# Mutating a minibinder against a phage tail protein

The target is a phage tail protein.

Target sequence: MATTKTLITNGTISFELNTEVAKVEMFRIAQAAGFTGGKTSFMNLLNGKVKATNGFTLVEQVVVDKAVVAKTADKVGMLKDLGHDIHVVEANTETYGTIVTEKGRVQLNPLNNGTFSVMVFPKKGYANDDIVKAAGGEAKSQYVKMGKLSASEVQSLVTDLN

Starting binder sequence: QVITLAELGARLARRASENFGIPEERLEEAARSSVTYRDLFRALRDAIRREADDPEMAEAIWEYIQDQAEEIVEQLQ

Computed backbone of the complex, before any changes:
């Protein structure tokens, strides 16, 4: 599950919602921070019934570590270092790779800790069971999830799938 | 760093289209109008159900979307 944070802001004052905090307490905090509406108006904002009320808006963002930006160039290098005529997808901030093997297409997401999150889509003529028998992993409906692998484990996986 | 819901949705739409052939622009359209994380995934699921060849494929693409959302966040951390 992705980590998200929810903010209520009027452009000058912002406060972050914590789903573990009682909604009455959030309302009190909002009132202290300048929310001028009643409890019902606040609850409609919290539950998403309205985008904005009383000068405040609800904004939800997926939280990522700022250090990730510095790692993007390393991620392309991580993928290219694997070899195998890897196809690297490069968008502005998105990087992943694909290695084609006999039994399947290996999709690789490089992670900041130096490992890869890996899944395998069976090629025509192979089923998920064939991938699991050859290399392990958790079968999903249309692919096999291999989990987080080191570069050397990826090399073994590619060998097992050829 | 934070990623917008629109950017997350666009990445998910691109990956789903690449791997399953589902129309990228239809998923992007659904994602673009979403206000919360919950609304984003509800809209994507509904769009997948409309655009997939059959219900079984729709569920497979939905399973993939959930896995890829985690992967995208992990890749950015």
């Amino acid at each position: 599950m992705a980590t998200t944070k929810t903010l209520i802001t009027n452009g000058t004052i912002s406060f972050e919602l914590n789903t573990e905090v009682a909604k009455v307490e959030m309302f009190r905090i909002a009132q202290a921070a300048g929310f001028t509406g009643g409890k019902t108006s606040f609850m409609n904002l919290l539950n998403g019934k309205v985008k904005a009320t009383n000068g405040f808006t609800l904004v939800e963002q997926v939280v990522v570590d700022k250090a990730v930006v510095a790692k993007t160039a390393d991620k392309v290098g991580m993928l290219k270092d694997l070899g195998h005529d890897i196809h690297v997808v490069e968008a502005n901030t998105e990087t992943y790779g694909t290695i084609v093997t006999e039994k399947g297409r290996v999709q690789l997401n490089p992670l900041n800790n130096g490992t890869f999150s890996v899944m395998v889509f069976p090629k025509k003529g192979y089923a998920n069971d064939d991938i699991v028998k050859a290399a392990g992993g958790e079968a999903k409906s249309q692919y096999v999830k291999m989990g987080k692998l080191s570069a050397s484990e990826v090399q073994s996986l590619v060998t097992d799938l050829n | 760093q934070v990623i917008t819901l629109a950017e997350l949705g666009a990445r998910l739409a691109r990956r789903a289209s690449e791997n399953f052939g589902i129309p990228e622009e239809r998923l992007e359209e659904a994602a673009r109008s979403s206000v919360t994380y919950r609304d984003l995934f509800r809209a994507l699921r509904d769009a997948i159900r409309r655009e997939a060849d059959d219900p079984e494929m729709a569920e497979a693409i939905w399973e993939y979307i959930q896995d890829q959302a985690e992967e995208i966040v992990e890749q950015l951390q």

All structures and outcomes below are predictions from a model, and real binding may differ.

## 1. V2S

V2S left predicted affinity about where it was. The starting binder could not be placed reliably on the target, and in the mutant the serine, in the N-terminal strand, only grazed target Q61 and V62. The starting design remained the incumbent.

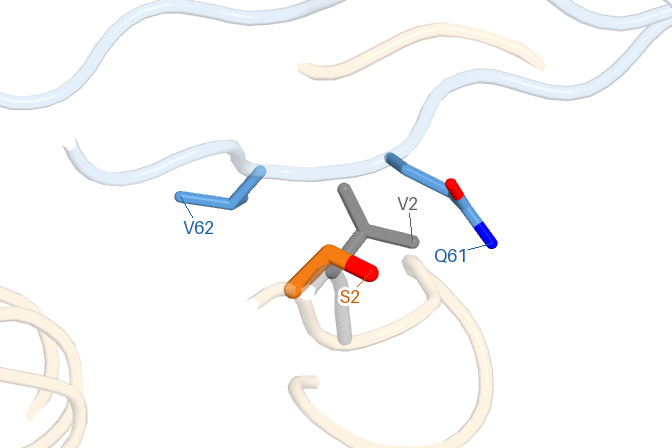
V2S near target Q61 and V62, with the old binder overlaid on the new pose, the old side chain gray, the new one orange and target residues blue. Each close-up shows one of several predicted models, with close polar atoms joined by dashes; the text follows the consensus of the predictions, so the two can differ.

## 2. T36S

The predicted effect of T36S was neutral. Removing a methyl group from this loop residue left the binding mode as uncertain as before, and the mutation was dropped.

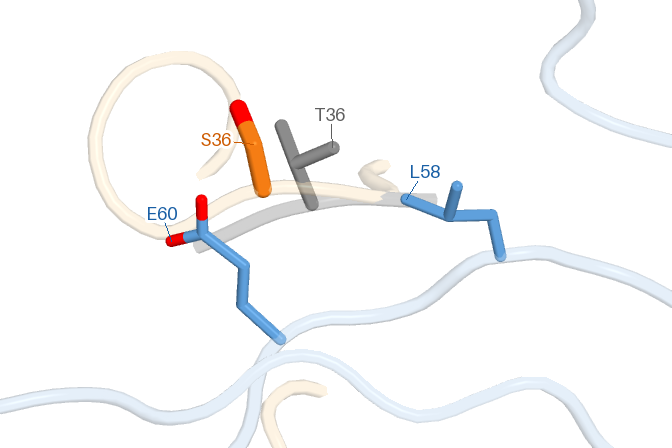
T36S with target L58 and E60.

## 3. Y64F

Y64F ranked higher and became the incumbent. Where the pose had been uncertain, the phenylalanine in helix 4 now rested against target M119 and Y143. The mutation removes only a hydroxyl, so this largely hydrophobic patch probably favors a ring with no polar group to bury.

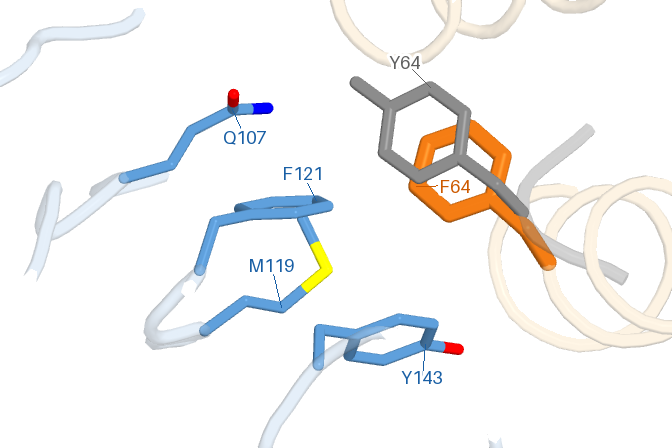
Y64F with target Q107, M119, F121 and Y143.

## 4. S33P

With S33P, predicted affinity held steady. The loop serine had only brushed target K51, and the proline made no lasting contact. Binder I3 also lost its backbone hydrogen bond to target V62, and binder L76 its contact with target V64, suggesting that neither mattered much. The incumbent stayed.

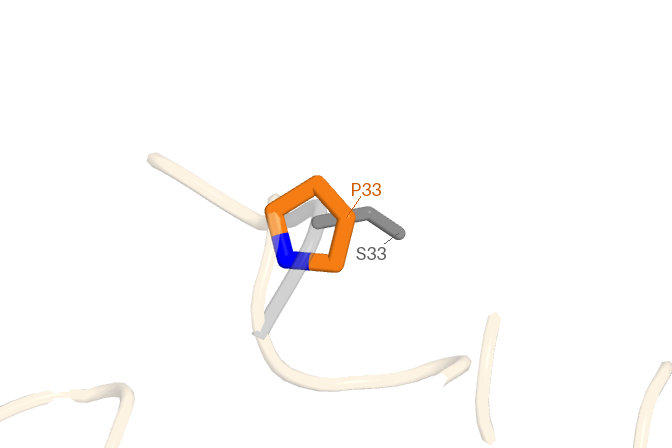
S33P, with the old binder overlaid on the new pose and no target residue close enough to draw.

## 5. A60G+L76F

A60G+L76F ranked level with the incumbent and was not kept. Both positions are in helix 4. Glycine skimmed target S141 and Q142 as alanine had, and phenylalanine leaned on target V64 as leucine had.

Elsewhere, binder R11 and Q75 gained hydrogen bonds to the backbone of target T93 and P110, respectively, and binder F64 reached target F121. Binder D67 lost contact with target K145.

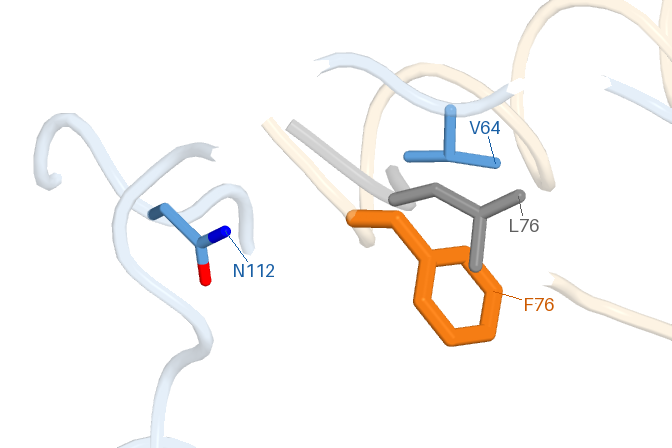
L76F with target V64 and N112.

## 6. N19D+V35K

Predicted affinity fell sharply with N19D+V35K, and the pair was discarded. Binder N19, in helix 1, had hydrogen-bonded to target R105 and Q107 and lain against F121. Binder V35, in a loop, had sat loosely near target K51, L58 and E60. The mutant had no dependable pose.

Aspartate might seem suited to a nearby arginine, but it loses the amide's hydrogen-bond donor and puts a charge beside an aromatic ring. The lysine could also have been repelled by target K51. Either mutation could be responsible.

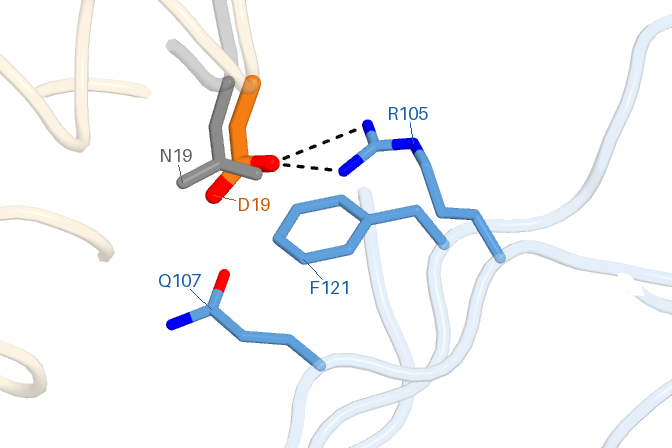
N19D with target R105, Q107 and F121.

## 7. T36V+F64L

T36V+F64L was expected to reduce affinity, so the incumbent stood. Binder T36 had touched target E60, and binder F64 had covered target M119 and Y143. After the change, the binder could no longer be placed with confidence. Leucine may fill that patch less well than a flat ring, although the loop mutation could have contributed.

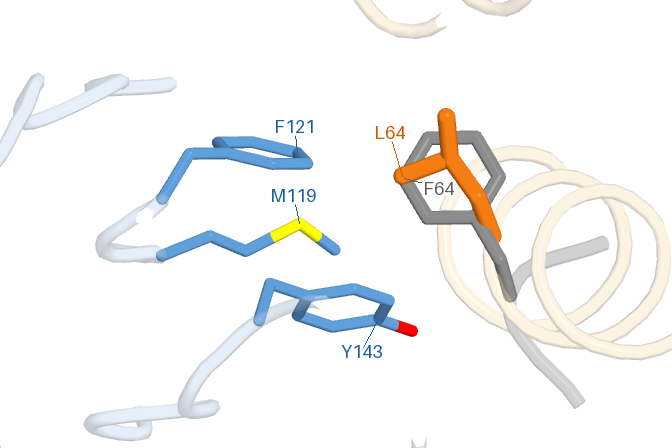
F64L with target M119, F121 and Y143.

## 8. L76Q

L76Q made no real difference to the ranking and was set aside. The leucine's contact with target V64 faded to a graze with glutamine, and binder I3 lost its backbone hydrogen bond to target V62. The end of helix 4 apparently did not need a hydrophobic side chain here.

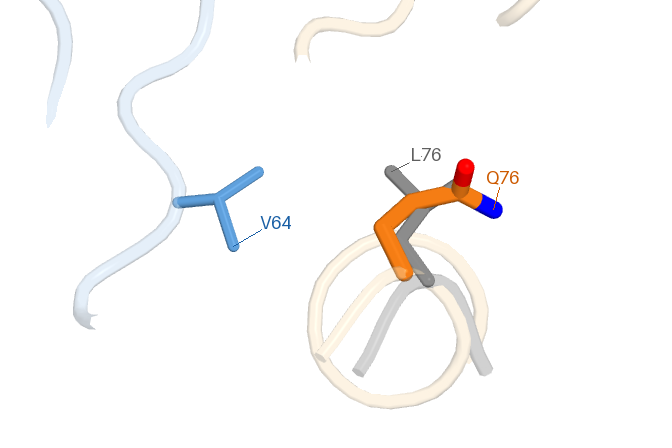
L76Q with target V64.

## 9. E71K

The predicted effect of E71K was strongly negative. In helix 4, the glutamate had formed a hydrogen bond with target S117 and a salt bridge with target K145. With lysine there was no reliable pose, plausibly because a long, positive side chain now faced the target's own lysine. The incumbent was unchanged.

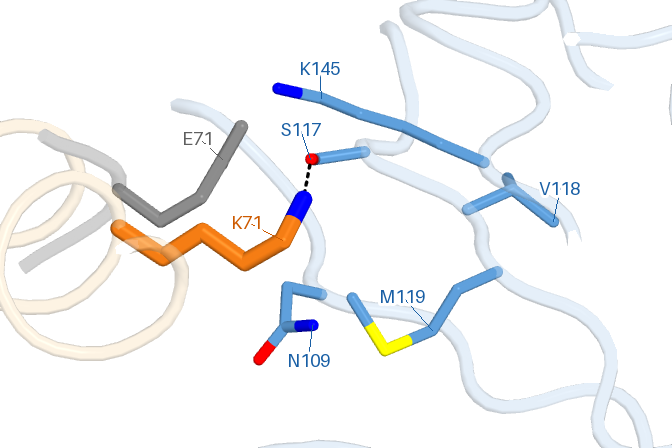
E71K with target N109, S117, V118, M119 and K145.

## 10. E71T

Predicted affinity rose greatly with E71T, making it the new incumbent. Threonine gave up the glutamate's bonds to target S117 and K145 and nestled against target N109. Binder R15 gained a contact with target Y96 and a hydrogen bond to N109, and binder F64 extended to target F121, while binder D67 lost its contact with target K145.

The salt bridge at position 71 was therefore dispensable. A short, neutral side chain may let both helices settle more closely than either glutamate or lysine does.

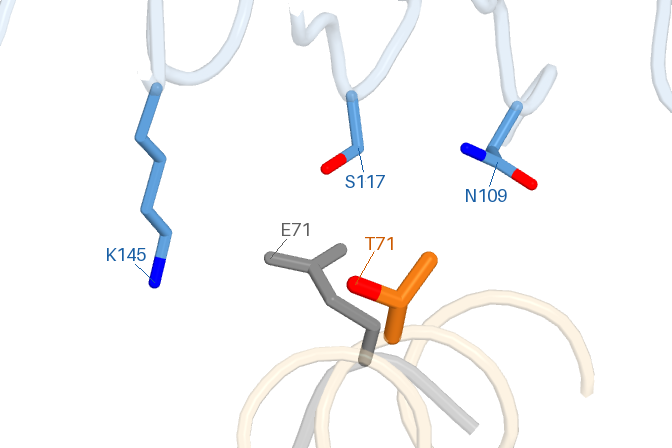
E71T with target N109, S117 and K145.

## 11. Q75E

Q75E was expected neither to enhance nor to reduce affinity, and was not adopted. The glutamine, late in helix 4, had hydrogen-bonded to the backbone of target T95 and P110 and touched N109 and L111. Glutamate kept the L111 contact and hydrogen-bonded to target S117, but sat near the like charge of target E94.

Binder R14 gained a salt bridge to target E94 and a hydrogen bond to Y96. Meanwhile binder R15 lost target Y96 and N109, and binder F20 lost target F121. Gains and losses may have canceled.

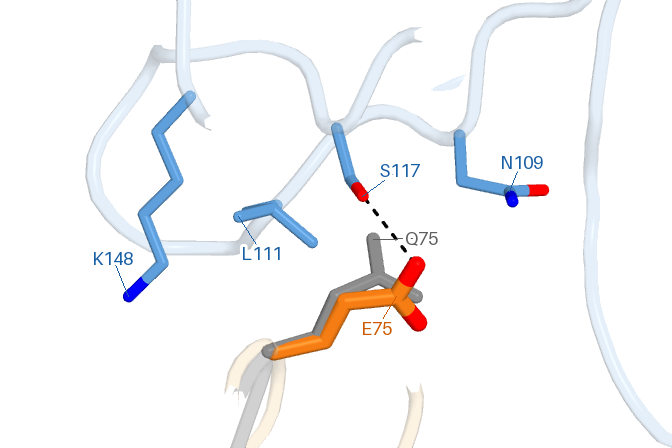
Q75E with target N109, L111, S117 and K148, the old binder overlaid on the new pose.

## 12. R15H+Q68E

R15H+Q68E ranked far lower and was rejected. In helix 1, the arginine had made a salt bridge with target E94, lain against Y96 and hydrogen-bonded to N109. Histidine still touched target Y96 and hydrogen-bonded to E94, but lacked the salt bridge and the N109 bond. In helix 4, glutamate stayed only loosely near target Q107 and M119, much as glutamine had.

New salt bridges, from binder R14 to target E94 and binder E70 to target K145, did not compensate, nor did a hydrogen bond from binder T71 to target S117. Losing arginine's reach and placing a charge near target M119 are both plausible causes.

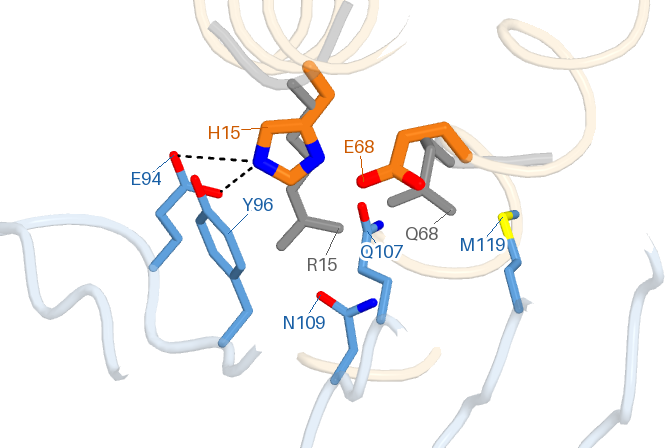
R15H and Q68E with target E94, Y96, Q107, N109 and M119.

## 13. A60T+Q75L

For A60T+Q75L, predicted affinity dropped steeply, and the incumbent was retained. Binder A60 had fitted against target Q142, and binder Q75 had hydrogen-bonded to the backbone of target T95 and P110. The mutant's pose was uncertain.

Unlike glutamine or the tolerated glutamate, leucine has no side-chain hydrogen bonds to offer. The branched threonine might also have crowded target Q142 or strained helix 4, so the cause remains open.

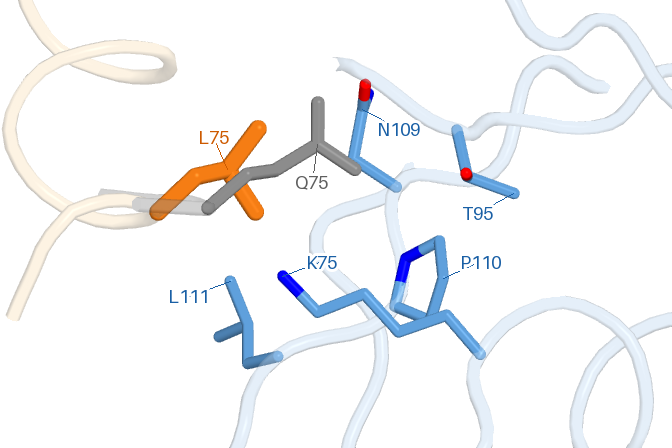
Q75L with target K75, T95, N109, P110 and L111.

## 14. L5P+Q68M

L5P+Q68M had a positive predicted effect and took over as the incumbent. Methionine at 68 settled against target M119, which glutamine had only grazed. Proline at 5, early in helix 1, gave up the leucine's contact with target E60.

Binder R15 gained a hydrogen bond to target Q107, binder E63 a backbone hydrogen bond to target Y143, and binder D67 a contact with target K145. Binder T36 lost target E60, and binder Y37 lost target T4 and V62. Extending the hydrophobic contact around target M119 is an appealing explanation, but neither mutation was tested alone.

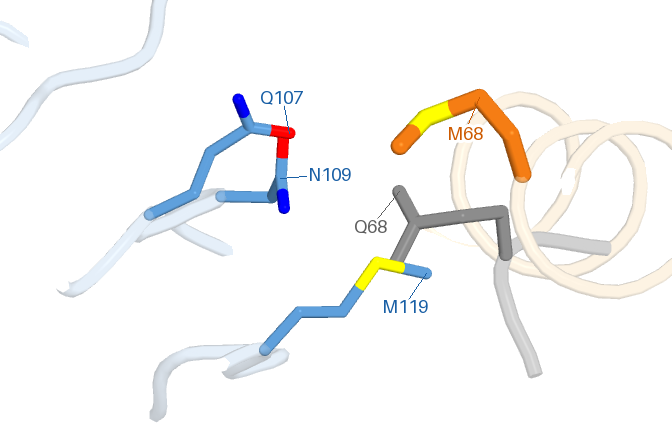
Q68M with target Q107, N109 and M119.

## 15. A10R

A10R ranked alongside the incumbent and was left out. Neither alanine nor arginine at this helix 1 position made lasting contact with the target, so the added charge apparently had nothing to act on.

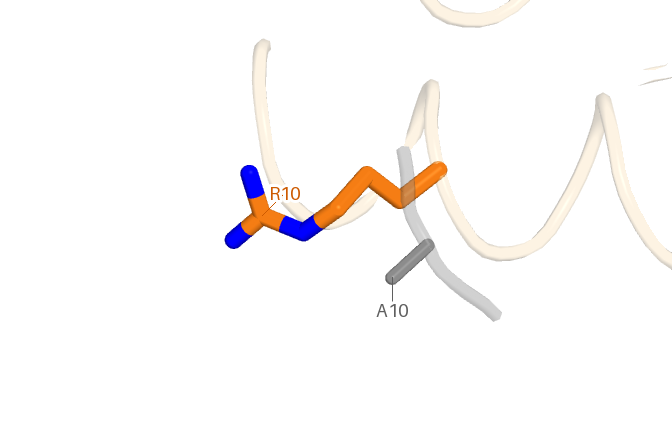
A10R, with no target residue close enough to draw.

## 16. Q75E

On the updated incumbent, Q75E again left predicted affinity essentially unchanged and was not kept. Backbone hydrogen bonds to target K75 and N112 survived. The glutamine's bonds to the backbone of target T95 and P110, and its L111 contact, gave way to a hydrogen bond and packing with target N109. Binder R11 also gained a bond to the backbone of target T93. This position seemed able to switch polar partners at little cost.

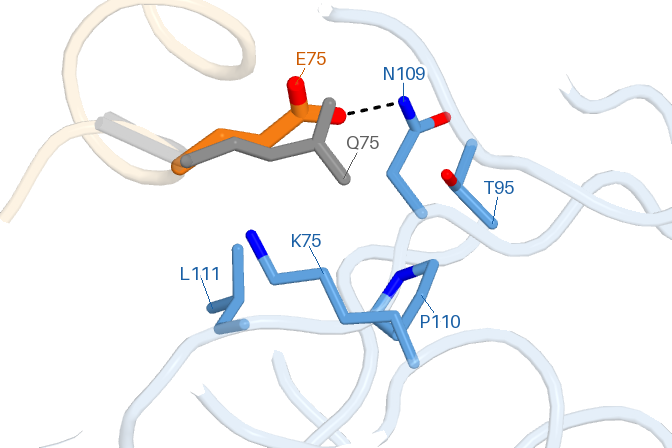
Q75E with target K75, T95, N109, P110 and L111.

## 17. Y37L

The predicted effect of Y37L was negligible. The tyrosine in helix 3 had no persistent target contact, whereas leucine touched target V62 and made a backbone hydrogen bond with target E60. Binder V35, Q75 and L76 also gained contacts with target V59, N109 and V64, respectively. These additions do not explain the flat result, and the incumbent stayed.

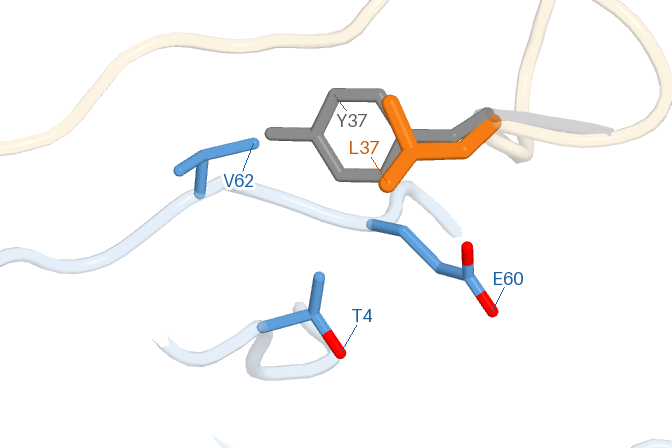
Y37L with target T4, E60 and V62, the old binder overlaid on the new pose.

## 18. Q1H+D39T

Predicted affinity hardly moved with Q1H+D39T, and the pair was not carried forward. Histidine lost the N-terminal glutamine's contact with target V64, while position 39 in helix 3 stayed clear of the target with either side chain.

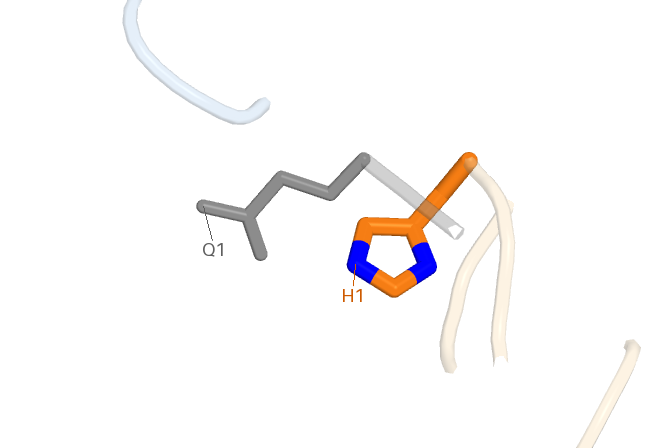
Q1H, with the old binder overlaid on the new pose and no target residue close enough to draw.

## What the predictions favor

The best design carried L5P+Y64F+Q68M+E71T. It ranked far higher than the start and had a confidently predicted interface.

Final binder sequence: QVITPAELGARLARRASENFGIPEERLEEAARSSVTYRDLFRALRDAIRREADDPEMAEAIWEFIQDMAETIVEQLQ

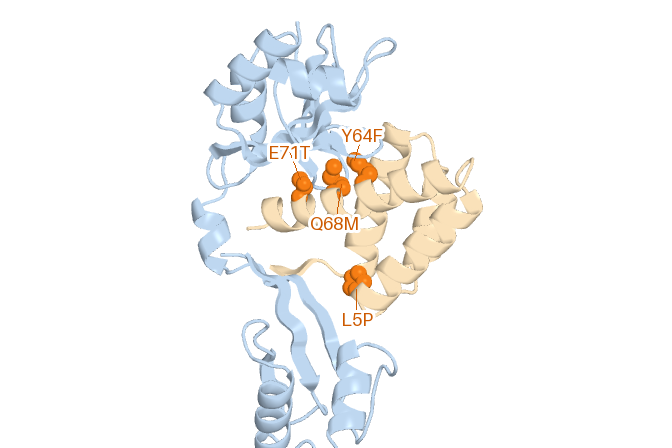
The final complex, with the target pale blue, the binder pale orange and side chains that differ from the start as orange spheres.

Helices 1 and 4 carry the modelled interface. The predictions favor a hydrophobic center, with binder F64 against target M119, F121 and Y143, flanked by binder M68 and F20. Beside it, they favor a small, neutral residue at 71, where threonine meets target N109 and S117. The mutations to F64 and T71 were the only ones shown to help on their own.

Around that center, the favored design is polar. Binder R15 reaches target E94, Y96, Q107 and N109, supported by binder R11 and E18, while binder N19 hydrogen-bonds to target R105 and Q107. Binder E63 bonds to target S141 and Y143, and the acidic binder residues D67, E70 and E74 pair with the target's lysines K140, K145 and K148. Position 75 accepts glutamine or glutamate, and position 60 appears to suit a small residue.

The predictions argue against lysine at 71, and prefer phenylalanine to tyrosine at 64. N19D, V35K, T36V, F64L, R15H, Q68E, A60T and Q75L deserve caution, though each lowered predicted affinity only as part of a pair. Changing contacts along target residues 59 to 64 offered little predicted benefit.